The binder, a nanobody (VHH), covers a patch of loops and adjoining helices on a Bacillota protein containing a phosphotransferase system EIIB type 2/3 domain. This surface combines hydrophobic methionine, valine and isoleucine side chains with a glycine-rich loop and polar asparagine, threonine and glutamine residues.

Target sequence: MAEGKLILCVCGGGINTSLNAKNKINEYLSEQGIHDVEVIHAMIGDINPYRGRPNMVVVWMTQIDPTFDAPGVQGMSFVIGSKKAKAQLCEQIVQKLNEVCGG

Starting nanobody: QVQLVESGGGMVQPGGSLRLSCAASGFTVGNSDMSWVRRAPGKGPEWVSYIAARGGFTIYADSVKGRFTISRDNAKNTLYLQMNSLKPEDTALYYCARFEDTRRALRIYWGQGTQVTVSS

Predicted starting complex, target first:
């Protein structure tokens, strides 16, 4: 079963931080000419349908859930971080995505 | 008018401890999402820790996990950062930040910062 490449941004508390992370990642992907990656945001309570999904990296704006079994990064630098730090985080995310997708 | 005043910085040897305070006015700390952020000399801002308005849920950057603790005292309207096992890499100007959610954007209010210097 082939599913596309996904970056899932997850927020927990009363901040819409995952939306901000999504927007910054989409800006980066557009700048890099990457068009085959979907970026979405979700609340922590709504992510169970994504459990076990292949070809996915999670950007956690909350505590990382180690039982989710997908590669992830802590994404708070998208809210508070230099332009360089945000770009480096985007590079890390894309690298992890390529690793899980085999390319 | 929102105001954040950090204090508690100073010079400390590696392995030492400091407790930073952020006295807030013009809003209620207990009803606000708040963070500690640091800026090392010549570098951009680095997020350190966050405490959620609801539930008091806390998050830490990997570089400080297990060493730093964010907390608040709502009666004093004050945010804290307890810093233990300090390293030279923790040397920075430390800021308190308040997040305000406006549905389309996050607005961030900053204090003036308090200097932490960790050196032998």
């Amino acid at each position: 079963m082939a599913e596309g490449k996904l970056i899932l941004c997850v927020c927990g508390g009363g901040i819409n931080t995952s939306l901000n992370a999504k927007n910054k990642i989409n800006e980066y992907l557009s700048e890099q000419g990457i068009h085959d990656v979907e970026v979405i945001h979700a609340m922590i309570g709504d992510i169970n349908p994504y459990r076990g999904r292949p070809n996915m990296v999670v950007v956690w704006m909350t505590q990382i859930d180690p039982t989710f079994d997908a590669p992830g990064v802590q994404g708070m630098s998208f809210v508070i971080g230099s332009k360089k730090a945000k770009a480096q985080l985007c590079e890390q995310i894309v690298q992890k995505l390529n690793e899980v997708c085999g390319g | 008018q929102v105001q954040l005043v950090e204090s508690g910085g100073g010079m400390v040897q590696p392995g030492g401890s400091l407790r930073l305070s952020c006295a807030a006015s013009g809003f209620t700390v207990g009803n606000s999402d708040m963070s500690w952020v640091r800026r090392a000399p010549g570098k951009g801002p680095e997020w350190v820790s966050y405490i959620a308005a609801r539930g008091g849920f806390t998050i830490y950057a990997d570089s400080v996990k297990g060493r730093f603790t964010i907390s608040r005292d709502n009666a004093k309207n004050t945010l804290y950062l307890q810093m233990n096992s300090l390293k030279p890499e923790d040397t920075a100007l430390y800021y308190c930040a308040r997040f305000e959610d406006t549905r389309r954007a996050l607005r961030i209010y900053w204090g003036q910062g308090t200097q932490v210097t960790v050196s032998s």

Every structure and binding effect described here is predicted by computation, not measured. Numbering runs sequentially along each chain, without an antibody scheme, and residues belong to the binder unless marked as the target's.

## Candidate 1: Leu106His

Leu106 in CDR3 rests against target Val79. Replacing it with histidine is predicted to be damaging. No reliable binding pose emerges, possibly because a polar ring is a poor partner for valine.

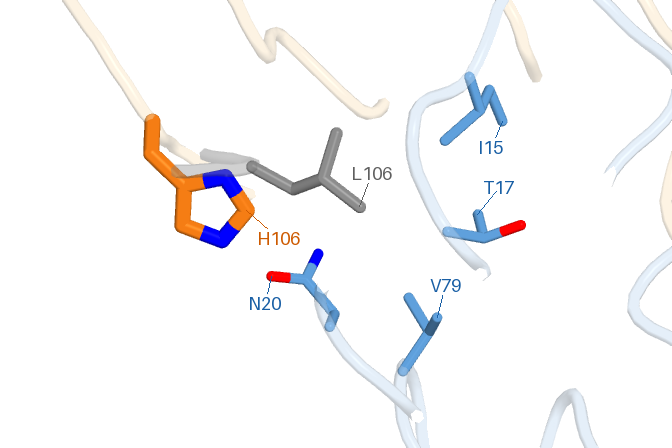
Leu106His overlaid on the earlier pose near target Ile15, Thr17, Asn20 and Val79, with the old side chain gray, the new one orange and target residues blue. Only one of the repeated predictions is pictured each time, with dashes for its possible hydrogen bonds; the description keeps to bonds found in a majority of the models.

## Candidate 2: Ala52Phe/Thr102Ser

Neither Ala52 in CDR2 nor Thr102 in CDR3 touches the target consistently. Computed binding goes up, and both substitutions are carried forward. Phe52 packs against target Thr62 and the Ser102 backbone hydrogen-bonds to target Asn16, while Phe57 loses its packing. The new ring may fill space that alanine leaves empty, but either substitution could be responsible.

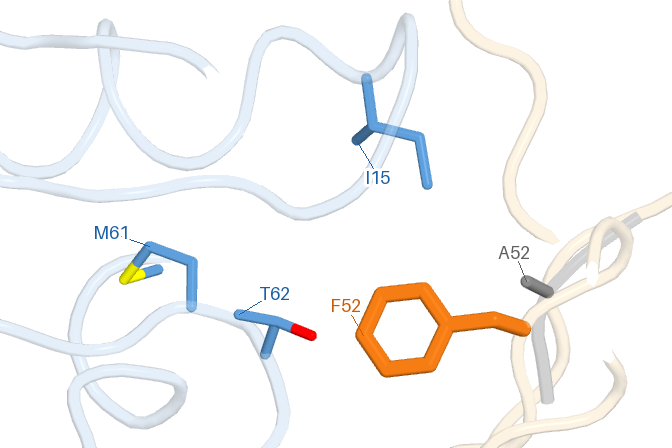
Ala52Phe beside target Ile15, Met61 and Thr62.

## Candidate 3: Phe52Thr/Asp101Met

Phe52 lies against target Thr62, and Asp101 in CDR3 hydrogen-bonds to target Asn16 and the loop backbone there. This candidate is expected to be a weaker binder than the best design so far. Thr52 only grazes target Gly13, and Met101 meets target Ile15 without hydrogen bonding. Both the lost ring and the longer side chain at 101 may contribute.

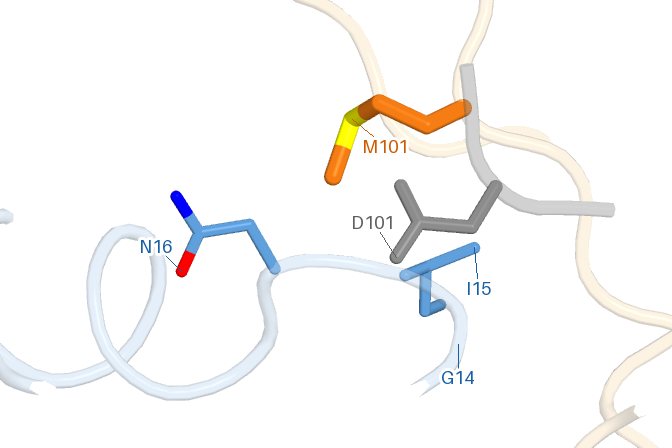
Asp101Met with target Gly14, Ile15 and Asn16.

## Candidate 4: Gly30Ser/Asn31Ser

Gly30 and Asn31 in CDR1 make no lasting target contact. The serines are predicted to be tolerated, with no gain, and are not kept. They also stay off the target, which probably explains the indifference.

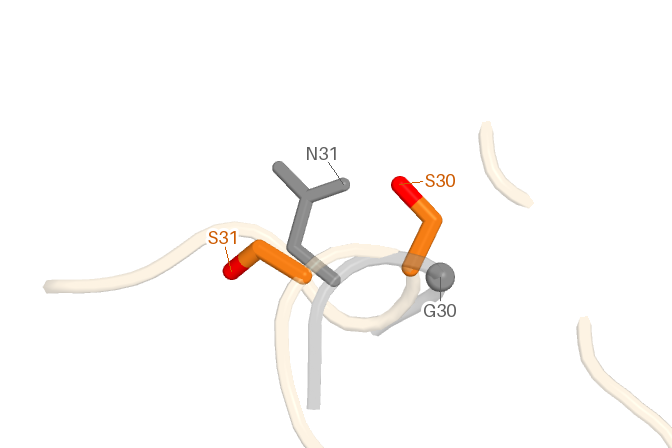
Gly30Ser/Asn31Ser, with no target residue close enough to draw.

## Candidate 5: Phe57Leu/Phe99Leu

Phe57 in CDR2 brushes target Gln63, while Phe99 in CDR3 covers target Val79 and Ile80. The pair of leucines is predicted to be advantageous and joins the best design so far. Leu57 settles against target Gln63, and Leu99 keeps only target Ile80. Smaller hydrophobic side chains may fit more easily, though their separate effects are unknown.

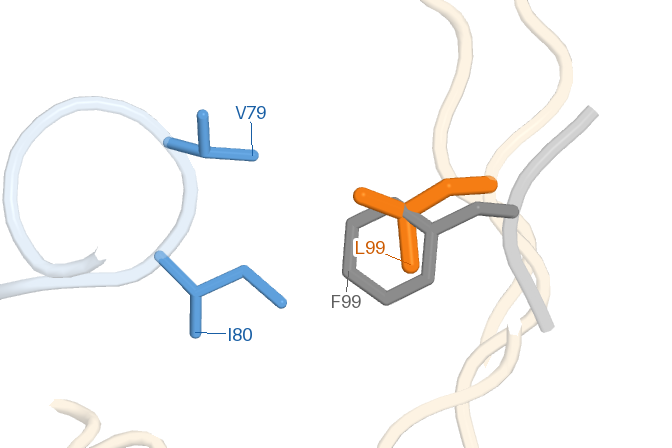
Phe99Leu next to target Val79 and Ile80.

## Candidate 6: Ile59Leu/Asp101Arg

Ile59 in CDR2 contacts target Gln63, and Asp101 hydrogen-bonds to target Ile15 and Asn16. With both replaced, computed binding goes down. Leu59 keeps that contact and adds target Thr62, but Arg101 hardly reaches target Ile15. A long cation probably suits this loop poorly, although the leucine may share the cost.

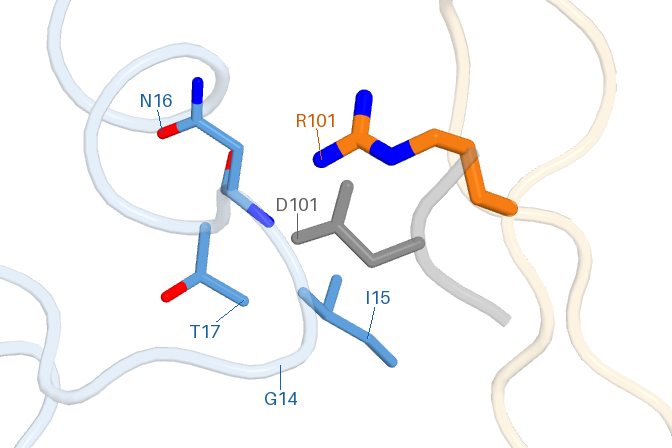
Asp101Arg at the target's Gly14 to Thr17 stretch.

## Candidate 7: Ile59Gln/Asp101Tyr

Ile59 again starts against target Gln63, and Asp101 against the target's Gly14 to Asn16 loop. A much weaker binder is expected. The pose shifts: Gln59 touches target Ile64 and hydrogen-bonds to target Gln74, while Tyr101 lies on target Gly13 without aspartate's hydrogen bonds. Polarity at 59 and bulk at 101 are both plausible causes.

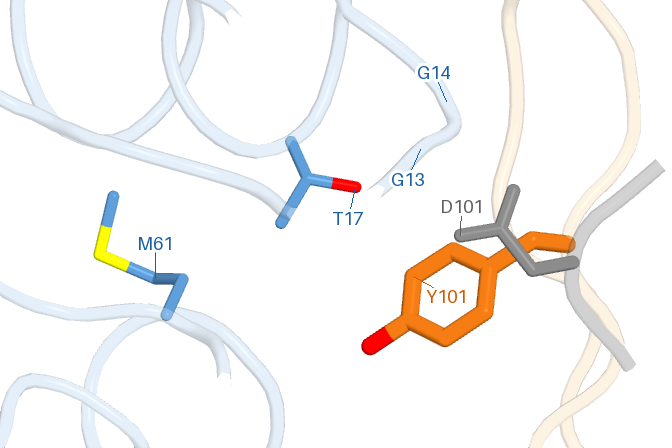
Asp101Tyr near target Gly13, Gly14, Thr17 and Met61, with the old binder overlaid on the new pose.

## Candidate 8: Arg103Leu

Arg103 in CDR3 makes glancing contact with target Asn16. Leucine leaves computed binding about level and is not adopted. It only skims target Ile15 and Asn16, suggesting a peripheral position where charge matters little.

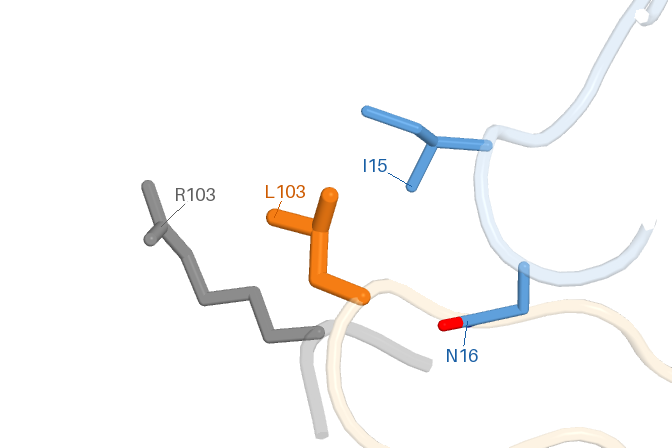
Arg103Leu beside target Ile15 and Asn16.

## Candidate 9: Tyr50Val/Asp101Thr

Tyr50 in CDR2 leans on target Met76, and Asp101 bonds to the target's glycine-rich loop. These substitutions are predicted to be damaging. Val50 scarcely reaches the methionine, and Thr101 has no stable contact. The loss may come from either site, including the favorable pairing of an aromatic ring with sulfur.

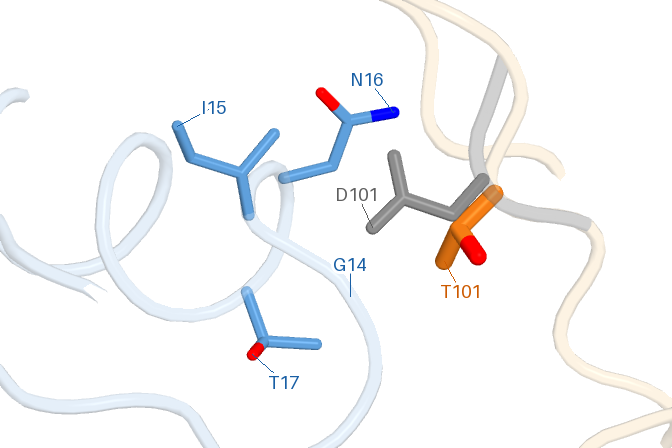
Asp101Thr with target Gly14 through Thr17.

## Candidate 10: Ile59Thr/Ala105Gln

Ile59 sits against target Gln63, while Ala105 in CDR3 just grazes target Asn16. Computed binding goes down sharply. Thr59 contacts target Thr62 and hydrogen-bonds to target Gln74, Gln105 finds no steady partner, and Asp101 loses some hydrogen bonds. The new polar contact may not repay isoleucine's packing, but Gln105 could also be responsible.

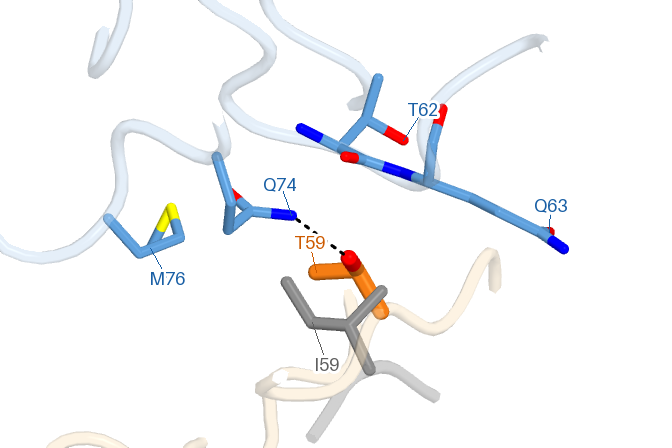
Ile59Thr among target Thr62, Gln63, Gln74 and Met76.

## Candidate 11: Asp101Tyr

Asp101, hydrogen-bonded to target Ile15 and Asn16, now changes alone. The result is expected to be a weaker binder. Tyr101 touches target Asn16 without hydrogen bonding, while Phe52 loses target Thr62 and Leu106 loses target Val79. The ring seems too large to fit without disturbing other contacts.

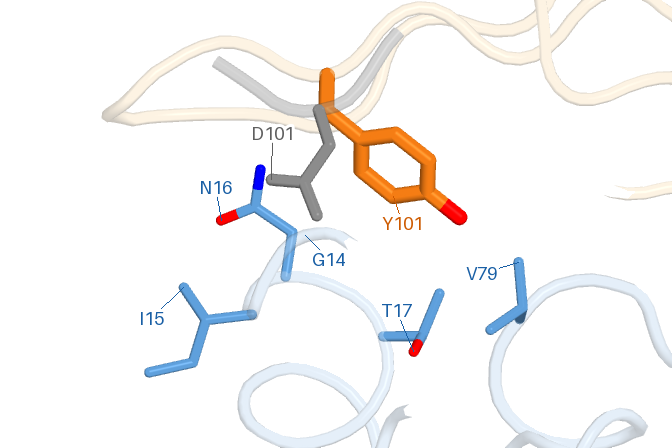
Asp101Tyr with target Gly14 through Thr17 and Val79.

## Candidate 12: Phe52Met/Ile59Arg

Phe52 and Ile59 cover target Thr62 and Gln63, respectively. Exchanging them for methionine and arginine is predicted to be severely damaging. The binder cannot be placed with confidence, so contacts offer no explanation.

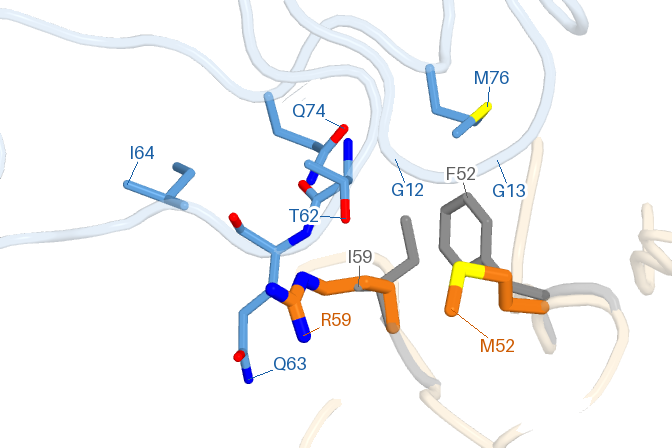
Phe52Met/Ile59Arg overlaid on the earlier pose, near target residues including Thr62, Gln63, Gln74 and Met76.

## Candidate 13: Ile59Ala

Ile59, the partner of target Gln63, is trimmed to alanine. Computed binding goes down steeply. Ala59 touches target Gln74 instead, and new contacts from Asp101 and Leu106 to target Thr17 do not compensate. This lone substitution shows that position 59 matters to the prediction, probably through its hydrophobic bulk.

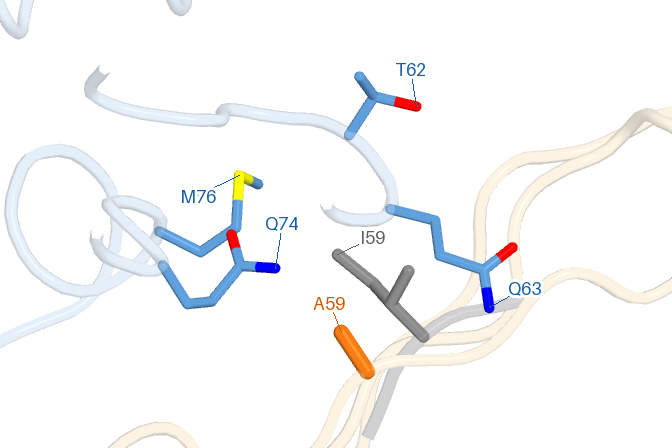
Ile59Ala among target Thr62, Gln63, Gln74 and Met76.

## Candidate 14: Phe52Asp/Leu106His

Phe52 rests on target Thr62, and Leu106 on target Val79. This candidate is expected to be a far weaker binder. It yields no dependable pose. The drop exceeds that for Leu106His alone in an earlier design, hinting that a charge in place of the ring adds a penalty.

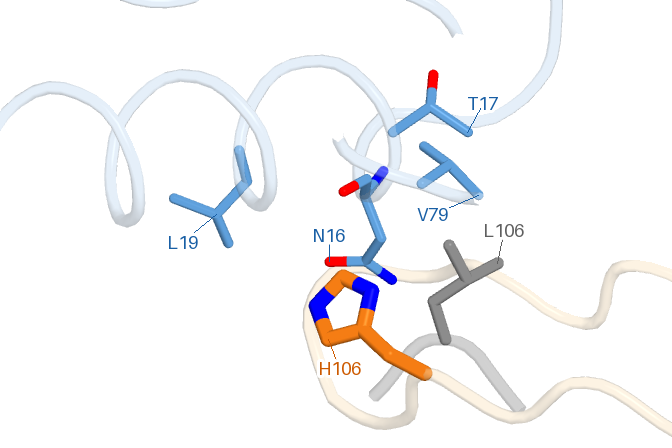
Leu106His overlaid on the earlier pose near target Asn16, Thr17, Leu19 and Val79.

## Candidate 15: Asp101Ser

Serine replaces Asp101, which touches target Gly14 and bonds to target Ile15 and Asn16. The substitution is predicted to be tolerated, without benefit, and aspartate stays. Ser101 lacks those hydrogen bonds, but it and Asp33 now pack against target Ile15. A small residue can apparently offset the missing bonds through nearby packing.

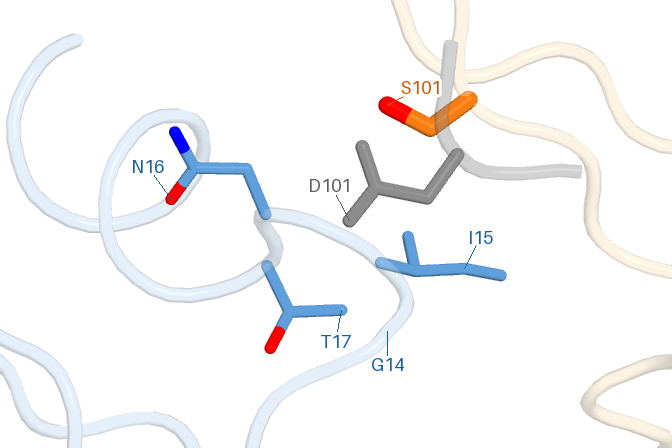
Asp101Ser alongside target Gly14 through Thr17.

## Candidate 16: Asp101Asn

Asp101, bonded to the same target loop, becomes its neutral amide counterpart. Computed binding goes up, and asparagine is carried forward. Asn101 hydrogen-bonds to the backbone of target Gly14 and Asn16 and to the latter's side chain. It and Asp33 pack against target Ile15, while Leu106 gains target Asn16 and Thr17. An amide both donates and accepts hydrogen bonds, which may match this loop better than a carboxylate does.

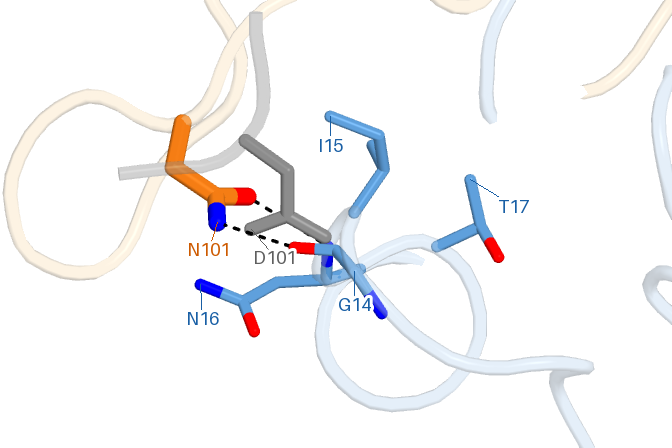
Asp101Asn facing target Gly14 through Thr17.

## Candidate 17: Leu57Asn/Asn101Thr

Leu57 contacts target Gln63, and Asn101 bonds to target Gly14 and Asn16. Against the best design so far, this pair is predicted to be damaging. Asn57 nearly loses contact, Thr101 trades the hydrogen bonds for packing against target Thr17, and Asp33 and Leu106 give up their recent gains. Threonine's branching may fit the loop poorly, though position 57 may also contribute.

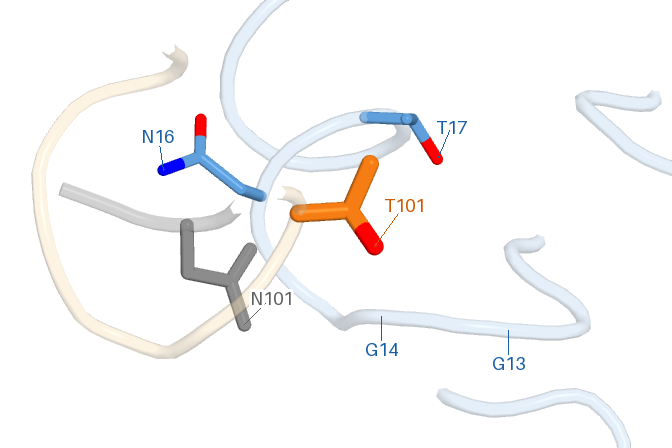
Asn101Thr near target Gly13, Gly14, Asn16 and Thr17, with the old binder overlaid on the new pose.

## What the target wants

The best design overall is candidate 16, carrying Ala52Phe/Phe57Leu/Phe99Leu/Asp101Asn/Thr102Ser. It is expected to be a much stronger binder than the start, and its interface is modelled with moderate confidence.

Final nanobody: QVQLVESGGGMVQPGGSLRLSCAASGFTVGNSDMSWVRRAPGKGPEWVSYIFARGGLTIYADSVKGRFTISRDNAKNTLYLQMNSLKPEDTALYYCARLENSRRALRIYWGQGTQVTVSS

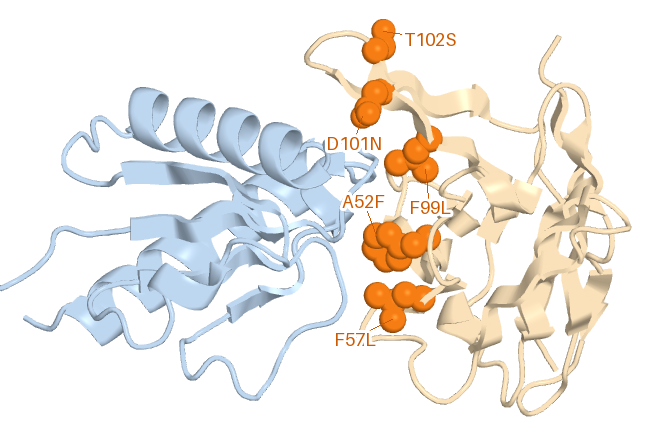
The final complex, with the target pale blue, the binder pale orange and side chains that differ from the start as orange spheres.

The predictions favor a compact polar residue at 101 against the target's Gly14 to Asn16 loop, with asparagine ahead of aspartate and serine. They also favor hydrophobic coverage of target Thr62 and Gln63 by Phe52, Leu57 and Ile59, with the clearest evidence for Ile59. Tyr50, Leu99 and Leu106 meet the target's hydrophobic Met76, Ile80 and Val79, supported by the untested framework residues Val37 and Trp47. Positions 30, 31 and 103 appear permissive.

The predictions argue against alanine at 59, tyrosine at 101 and histidine at 106. Less certainly, because the evidence comes from paired substitutions, they disfavor polar residues at 52, 57 or 59, loss of the ring at 50 or 52, and methionine, arginine or threonine at 101.